# Tuning a nanobody against a bacterial potassium efflux protein

A histidine on a loop was the most distinctive residue of this site, lying beside a helix that mixes lysines and glutamates with an exposed leucine. The target was a potassium efflux protein from Enterobacteriaceae, possibly a single domain of it, and the binder was a nanobody. All structures and binding effects here were computed, and none was tested in the lab.

Target sequence: MTDTTTRLVIRLGVAYGSDLEKVRKVLLKAATEHPRVMHEPMPEVFFTAFGASTLDHELRLYVRELRDRSRTVDELNRTIDQLCREKRHQHCL

Starting nanobody: QVQLQESGGGLVQPGGSLRLSCTASESSDDIFLEGWYRQISGKERELVARIYELTGNTDYSDSVKGRFTITRDNTKNTVYLQMNSLKRGDTAVYYCNAKVFSSGPLAAIWGQGTQVTVSS

Structure prediction before any mutation:
Amino acid sequence: MTDTTTRLVIRLGVAYGSDLEKVRKVLLKAATEHPRVMHEPMPEVFFTAFGASTLDHELRLYVRELRDRSRTVDELNRTIDQLCREKRHQHCL
Amino acid sequence: QVQLQESGGGLVQPGGSLRLSCTASESSDDIFLEGWYRQISGKERELVARIYELTGNTDYSDSVKGRFTITRDNTKNTVYLQMNSLKRGDTAVYYCNAKVFSSGPLAAIWGQGTQVTVSS
């Protein structure tokens, strides 16, 4: 049964002038590389708003169990940070 | 258009070995060969093995753990599945898959499949 499946939304702002194609790729890569993130439904990224100081995005995905929410968010944020450093995506966050 | 080409399938006796290969038609940071699925006749496609780029970790279905090994050669845009100790229940069409990280929605692509038949 899939009724324990939990939707997560991770909100991120990036600086104006950031390469938004690279931002999208980093977010999707982090999601698909996380063992608790479901491959179906596939993760999605949306550019949601022009914020006061940031271009706002949402990374939307599913995990199997609610109890994994906080740990998964923490681990995803760390992976996103690492990918920005390793790929020299200076405008990720 | 990126395409995946699978090879290495065939007919083998129980206990035998095969090595499957899957090569992407182009090299790009936007394309990641993730692993292998199979479709046993009359059943839905199921995960066999997955490899993760960032950690190098691998994930296997319980039915193949200890017998199958996934590896990836980035210099050749190729992922391999070494299948040892094959059983009749491993008979299936094996598909490799990749994720494509474009400016649009995340996409999954699949190869045409390669038949593995474990006879007798």

Residues are numbered sequentially along each chain, with no antibody numbering scheme. In the starting model, which served as the first baseline, the binder's CDR1 reached target Lys25 and its CDR2 met Lys29, Glu33, Leu83 and the loop histidine, His39. CDR3 spanned the target from the helix around Leu28 to Met42 on the loop.

## Step 1: K99Y

Binder Lys99, in CDR3, hydrogen-bonded to target His39 and rested against Met42. With tyrosine there, the design was a poorer predicted binder, so the baseline stayed.

Tyr99 kept those interactions and also leaned on His39. Elsewhere, new hydrogen bonds reached target His39 and Arg24, while binder Glu53 stopped packing against target Lys29. These mostly favorable-looking changes did not explain the result.

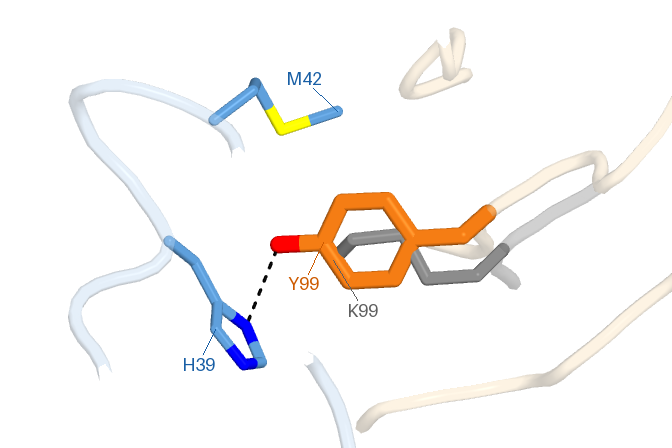
K99Y beside target His39 and Met42, with the old side chain in gray, the new one in orange and target residues in blue. The close-ups each come from a single predicted structure, whose polar contacts are dashed; only those that persist from model to model count as bonds in the text.

## Step 2: D30E

In CDR1, binder Asp30 formed a salt bridge with target Lys25. Lengthening it to glutamate was predicted to be harmless but no improvement, and it was not kept.

Glu30 preserved the bridge and added packing against the lysine. The negative charge probably mattered more than the length of the side chain carrying it.

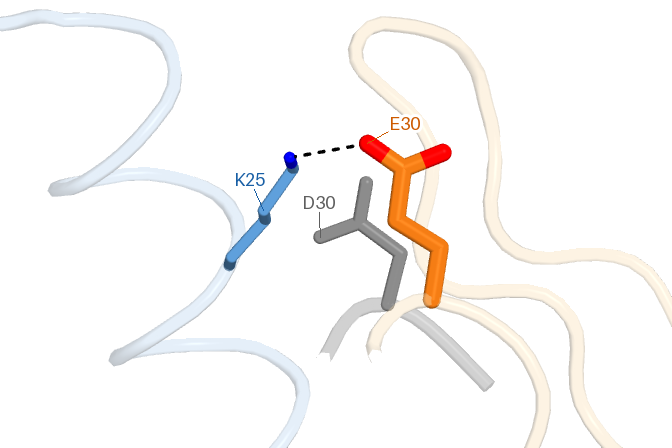
D30E with target Lys25.

## Step 3: F101Y+L106F

Both substitutions fell in CDR3, where Phe101 lay across target Lys25, Leu28 and Lys29, and Leu106 touched target Leu28 and Met42. The variant was predicted to bind more weakly and was dropped.

It could not be placed reliably on the target, so its contacts were unknown. Extra bulk around Leu28 was a plausible cause, but the effect could not be assigned to either substitution.

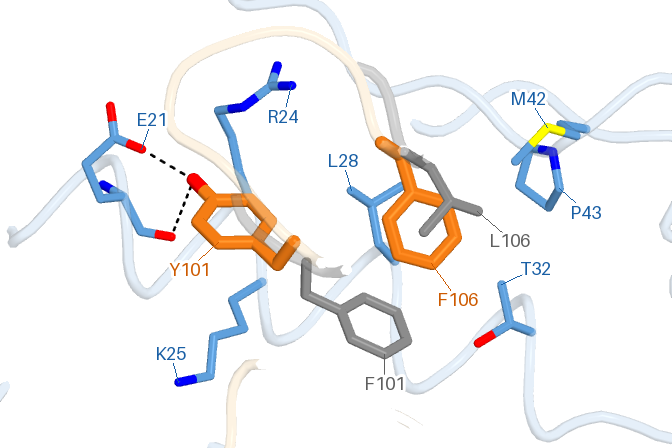
F101Y+L106F among target residues including Lys25, Leu28, Thr32 and Met42.

## Step 4: L106Y

Here binder Leu106, which bridged target Leu28 and Met42, alone became tyrosine. The result was a far poorer predicted binder, and leucine stayed.

The model gave no dependable binding pose. A flat ring with a polar tip may simply fit badly between these two nonpolar side chains, where the smaller leucine could settle.

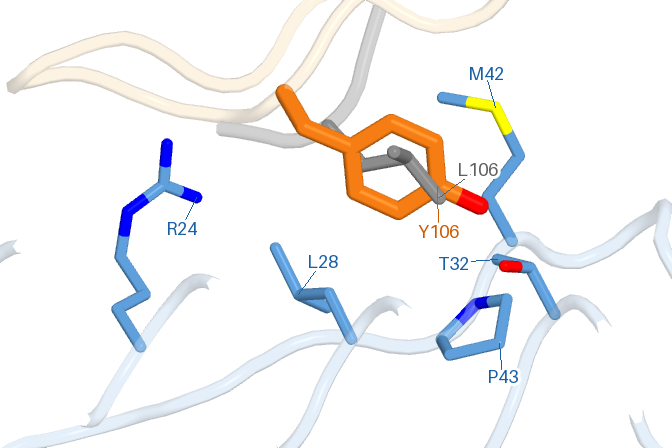
L106Y with target Arg24, Leu28, Thr32, Met42 and Pro43.

## Step 5: L33V+A108S

Binder Leu33 in CDR1 had no consistent target contact, and Ala108 in CDR3 only grazed target Met42. Together the substitutions were predicted to be helpful, and the variant became the baseline.

Val33 and Ser108 were no more engaged than their predecessors, but other binder residues shifted. Glu34 gained a hydrogen bond to target His39, Tyr52 met target Pro35, and Lys99 moved its packing from Met42 to His39. The benefit may have come from how the loops settled, though neither substitution was tested alone.

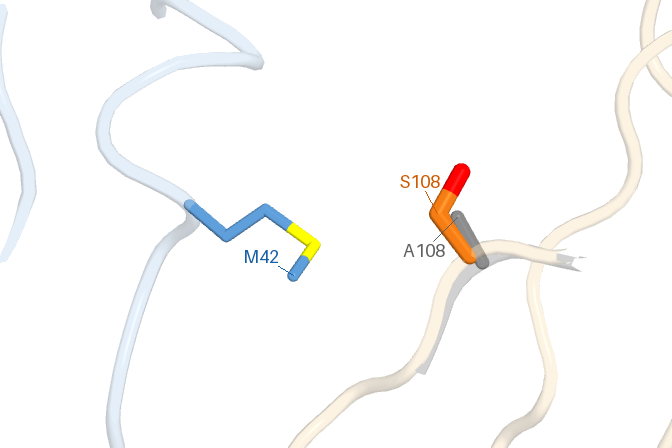
A108S next to target Met42.

## Step 6: F101W

In the new baseline, binder Phe101 covered target Leu28, Lys29 and Thr32. Enlarging it to tryptophan was predicted to be harmful, and the change was discarded.

Trp101 touched Lys25, Leu28 and Lys29 but left Thr32. Binder Glu34 also lost its hydrogen bond to target His39, and Glu53 its packing against Lys29, suggesting that the larger ring disturbed the wider fit.

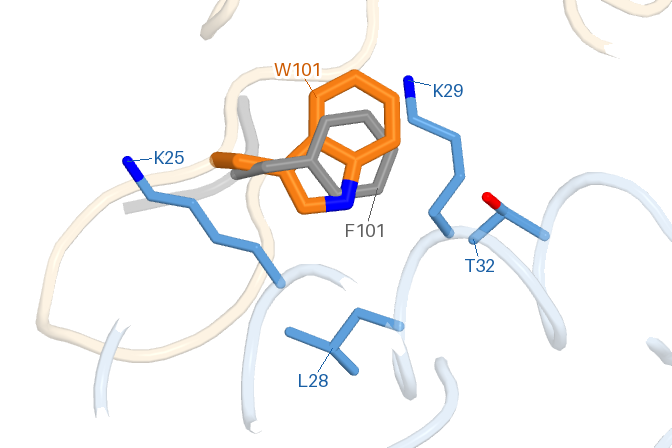
F101W against target Lys25, Leu28, Lys29 and Thr32.

## Step 7: E34S+L54V

Binder Glu34 in CDR1 hydrogen-bonded to target His39. Leu54 in CDR2 made a backbone hydrogen bond with target Glu33 and lay against Glu33 and Leu83. With both shortened, the design was predicted to bind much more weakly and was set aside.

No trustworthy pose emerged. Serine may have fallen short of the histidine, or the β-branched valine may have suited CDR2 poorly, but the paired change could not separate these ideas.

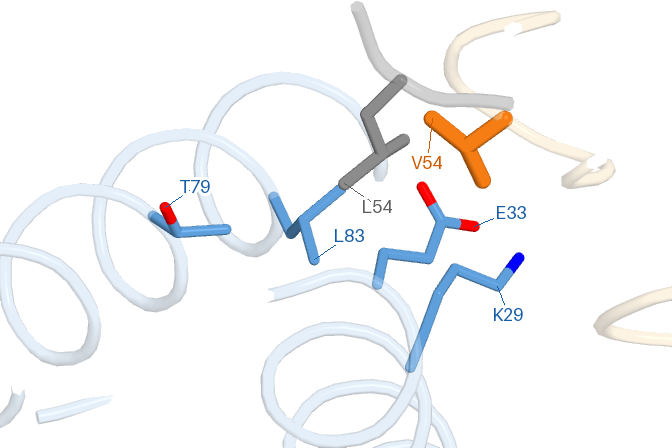
L54V with target Lys29, Glu33, Thr79 and Leu83.

## Step 8: F101M

Methionine replaced the binder's Phe101 ring over target Leu28, Lys29 and Thr32. This made a poorer predicted binder, so phenylalanine remained.

Met101 held on to Leu28 and Lys29 but lost Thr32, which binder Leu106 picked up. Since both a larger ring and a flexible chain had fared worse, the helix seemed to prefer the particular size and shape of phenylalanine.

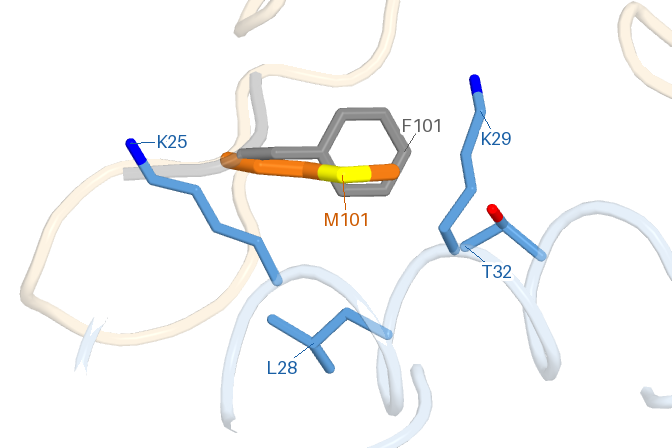
F101M alongside target Lys25, Leu28, Lys29 and Thr32.

## Step 9: R50L+Y52P

In CDR2, Arg50 packed against and hydrogen-bonded to target His39, while Tyr52 rested on target Glu33 and Pro35. The double substitution was predicted to be very harmful and went no further.

Leu50 merely brushed target Thr32, and Pro52 kept only Glu33. Binder Glu34 lost its hold on His39 too, and new hydrogen bonds from binder Thr55 to Glu33 did not compensate. Likely causes were the weakened grip on the histidine, proline's constraint on the backbone, or both.

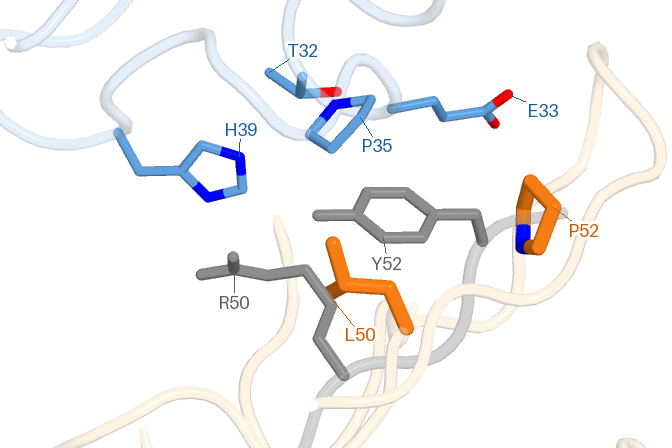
R50L+Y52P with target Thr32, Glu33, Pro35 and His39.

## Step 10: K99Y

Tyrosine was tried again, now that binder Lys99 both packed against and hydrogen-bonded to target His39. Predicted binding was essentially unchanged, and the baseline stood.

Tyr99 reproduced those contacts and added target Thr32, while binder Glu34 lost its hydrogen bond to His39. In this setting, tyrosine could apparently do much the same job as lysine.

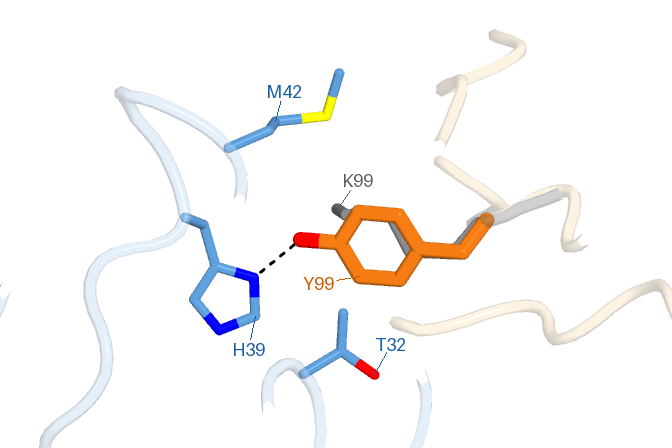
K99Y near target Thr32, His39 and Met42.

## Step 11: S103H

Binder Ser103 in CDR3 touched target Glu21 and made a backbone hydrogen bond with Arg24. The histidine variant was neither a better nor a poorer predicted binder, and it was not adopted.

His103 only skimmed Glu21, the Arg24 bond disappeared, and binder Arg50 lost its hydrogen bond to target His39. That these losses cost so little suggested that none was essential.

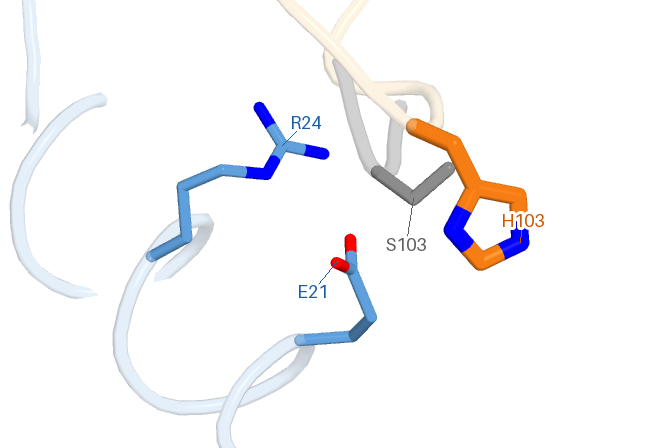
S103H with target Glu21 and Arg24.

## Step 12: L106I+S108P

Within CDR3, Leu106 sat against target Leu28 and Met42, and Ser108 lightly met Met42. Changing them to isoleucine and proline gave a much poorer predicted binder, which was rejected.

The pose was too uncertain to read. Isoleucine branches close to the backbone and proline restricts it, so either could have reshaped the loop.

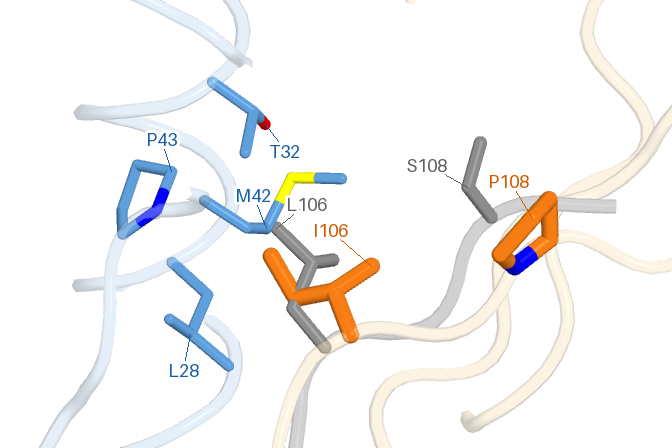
L106I+S108P beside target Leu28, Thr32, Met42 and Pro43.

## Step 13: P105R

Binder Pro105, in CDR3, made no lasting contact with the target. With arginine in its place, the design was predicted to bind more tightly and became the baseline.

Arg105 itself only grazed target Leu28. The gains appeared in CDR1, where Asp29 formed a salt bridge with target Lys25 and Phe32 settled against Lys25 and Leu28. Meanwhile binder Glu34 lost its bond to His39, Tyr52 left Pro35, and Glu53 stopped packing against Lys29. Removing the proline may have let CDR3 relax and the nanobody reseat, although a role for the added charge could not be excluded.

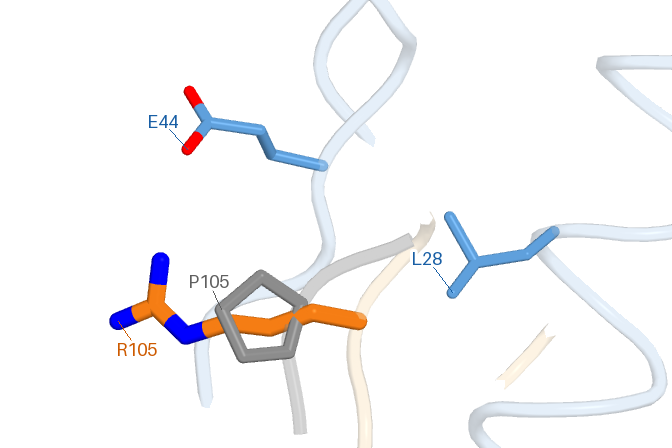
P105R with target Leu28 and Glu44.

## Step 14: K99Y

In this baseline, binder Lys99 formed a salt bridge with target Glu40 and lay against Met42. Tyrosine was predicted to be harmful here, and lysine was retained.

Tyr99 contacted target Thr32, His39 and Met42 and hydrogen-bonded to His39, but a neutral ring could not replace the charge pair. CDR2 also lost contacts, from Tyr52 to target His39 and from Thr55 to target Glu33. The missing bridge may have contributed, though it could not explain step 1, where there was none to lose.

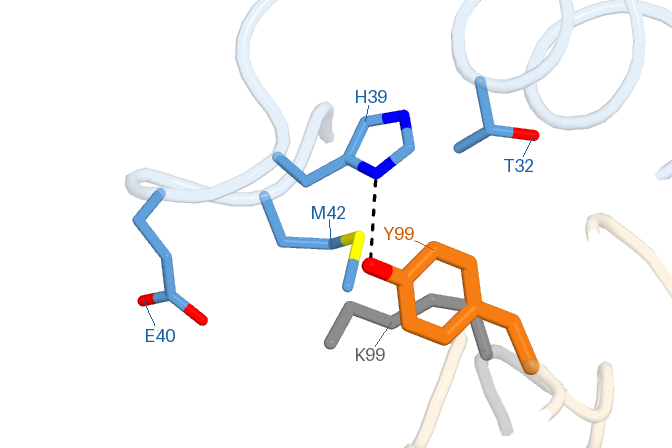
K99Y among target Thr32, His39, Glu40 and Met42.

## Step 15: E53M

Binder Glu53 in CDR2 paired with target Lys29 but also sat near the like-charged target Glu33, with which it shared a backbone hydrogen bond. Methionine was predicted to bind about as tightly, so the baseline was left alone.

Met53 kept only the backbone bond. Removing an attraction and a repulsion together probably came out roughly even.

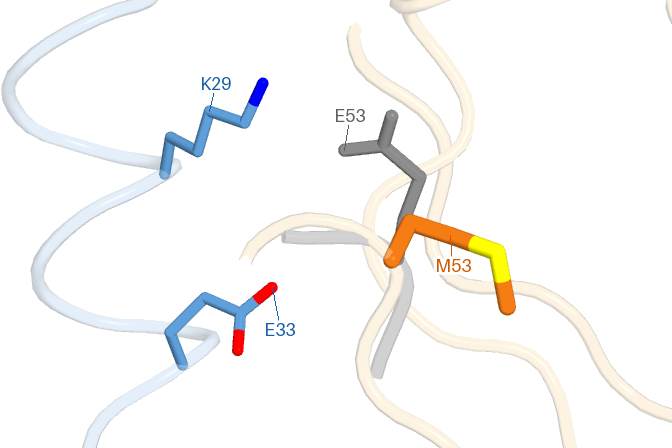
E53M with target Lys29 and Glu33.

## Step 16: L106I+S108D

Binder Leu106 now nestled against target Leu28, Met42 and Pro43, while Ser108 made glancing contact with Glu40 and Met42. This pair of substitutions was predicted to be very harmful and was not kept.

Ile106 left the target loop for Leu28 and Lys29, Asp108 had no stable contact, and the CDR1 contacts gained in step 13 vanished. Isoleucine's shape may have fitted poorly, or target Glu40 may have repelled the aspartate. L106I was also part of step 12, which made it suspect, but it was never tested alone.

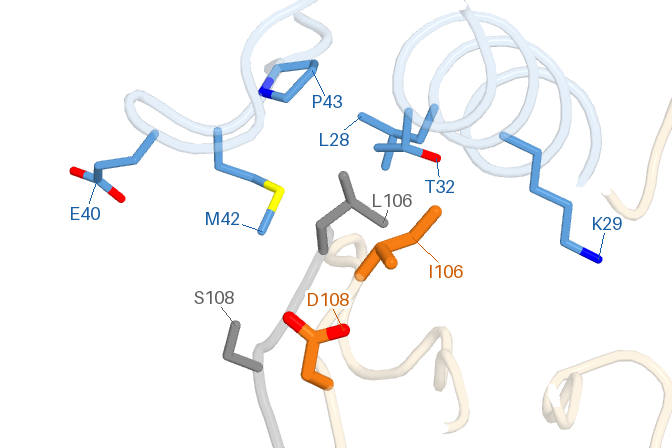
L106I+S108D with target residues including Leu28, Lys29, Glu40, Met42 and Pro43.

## The resulting design and what the target wants

The best design came from step 13 and carried L33V+P105R+A108S. It was a far better predicted binder than the start, although its modeled interface was only moderately confident.

Final sequence: QVQLQESGGGLVQPGGSLRLSCTASESSDDIFVEGWYRQISGKERELVARIYELTGNTDYSDSVKGRFTITRDNTKNTVYLQMNSLKRGDTAVYYCNAKVFSSGRLASIWGQGTQVTVSS

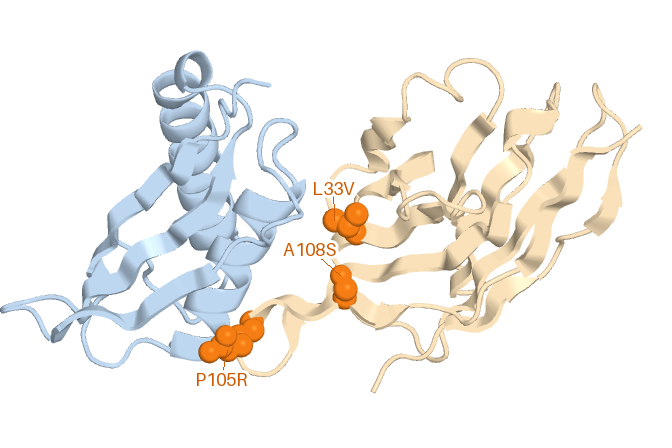
The whole final complex, with the target in pale blue, the binder in pale orange and side chains that differ from the start as orange spheres.

The predictions favored a closely fitted hydrophobic center on target Leu28, with binder Phe101 and Phe32 along the helix and Leu106 reaching across to Met42 and Pro43. Around it, the acidic binder residues Asp29 and Asp30 faced target Lys25, and glutamate served equally at position 30. Binder Val33, Arg50 and Tyr52 surrounded target His39, binder Lys99 paired with target Glu40, and binder residues 53 to 55 hydrogen-bonded to target Glu33, largely through backbone bonds. Positions 53 and 103 tolerated the replacements tried.

The models argued against tryptophan or methionine at binder position 101 and tyrosine at 106, and tyrosine at 99 never helped. They also disfavored the paired changes at 34 and 54, at 50 and 52, and at 106 and 108. What they favored was keeping the central side chains and varying neighbors that scarcely touched the target, where substitutions seemed to improve how the whole nanobody sat.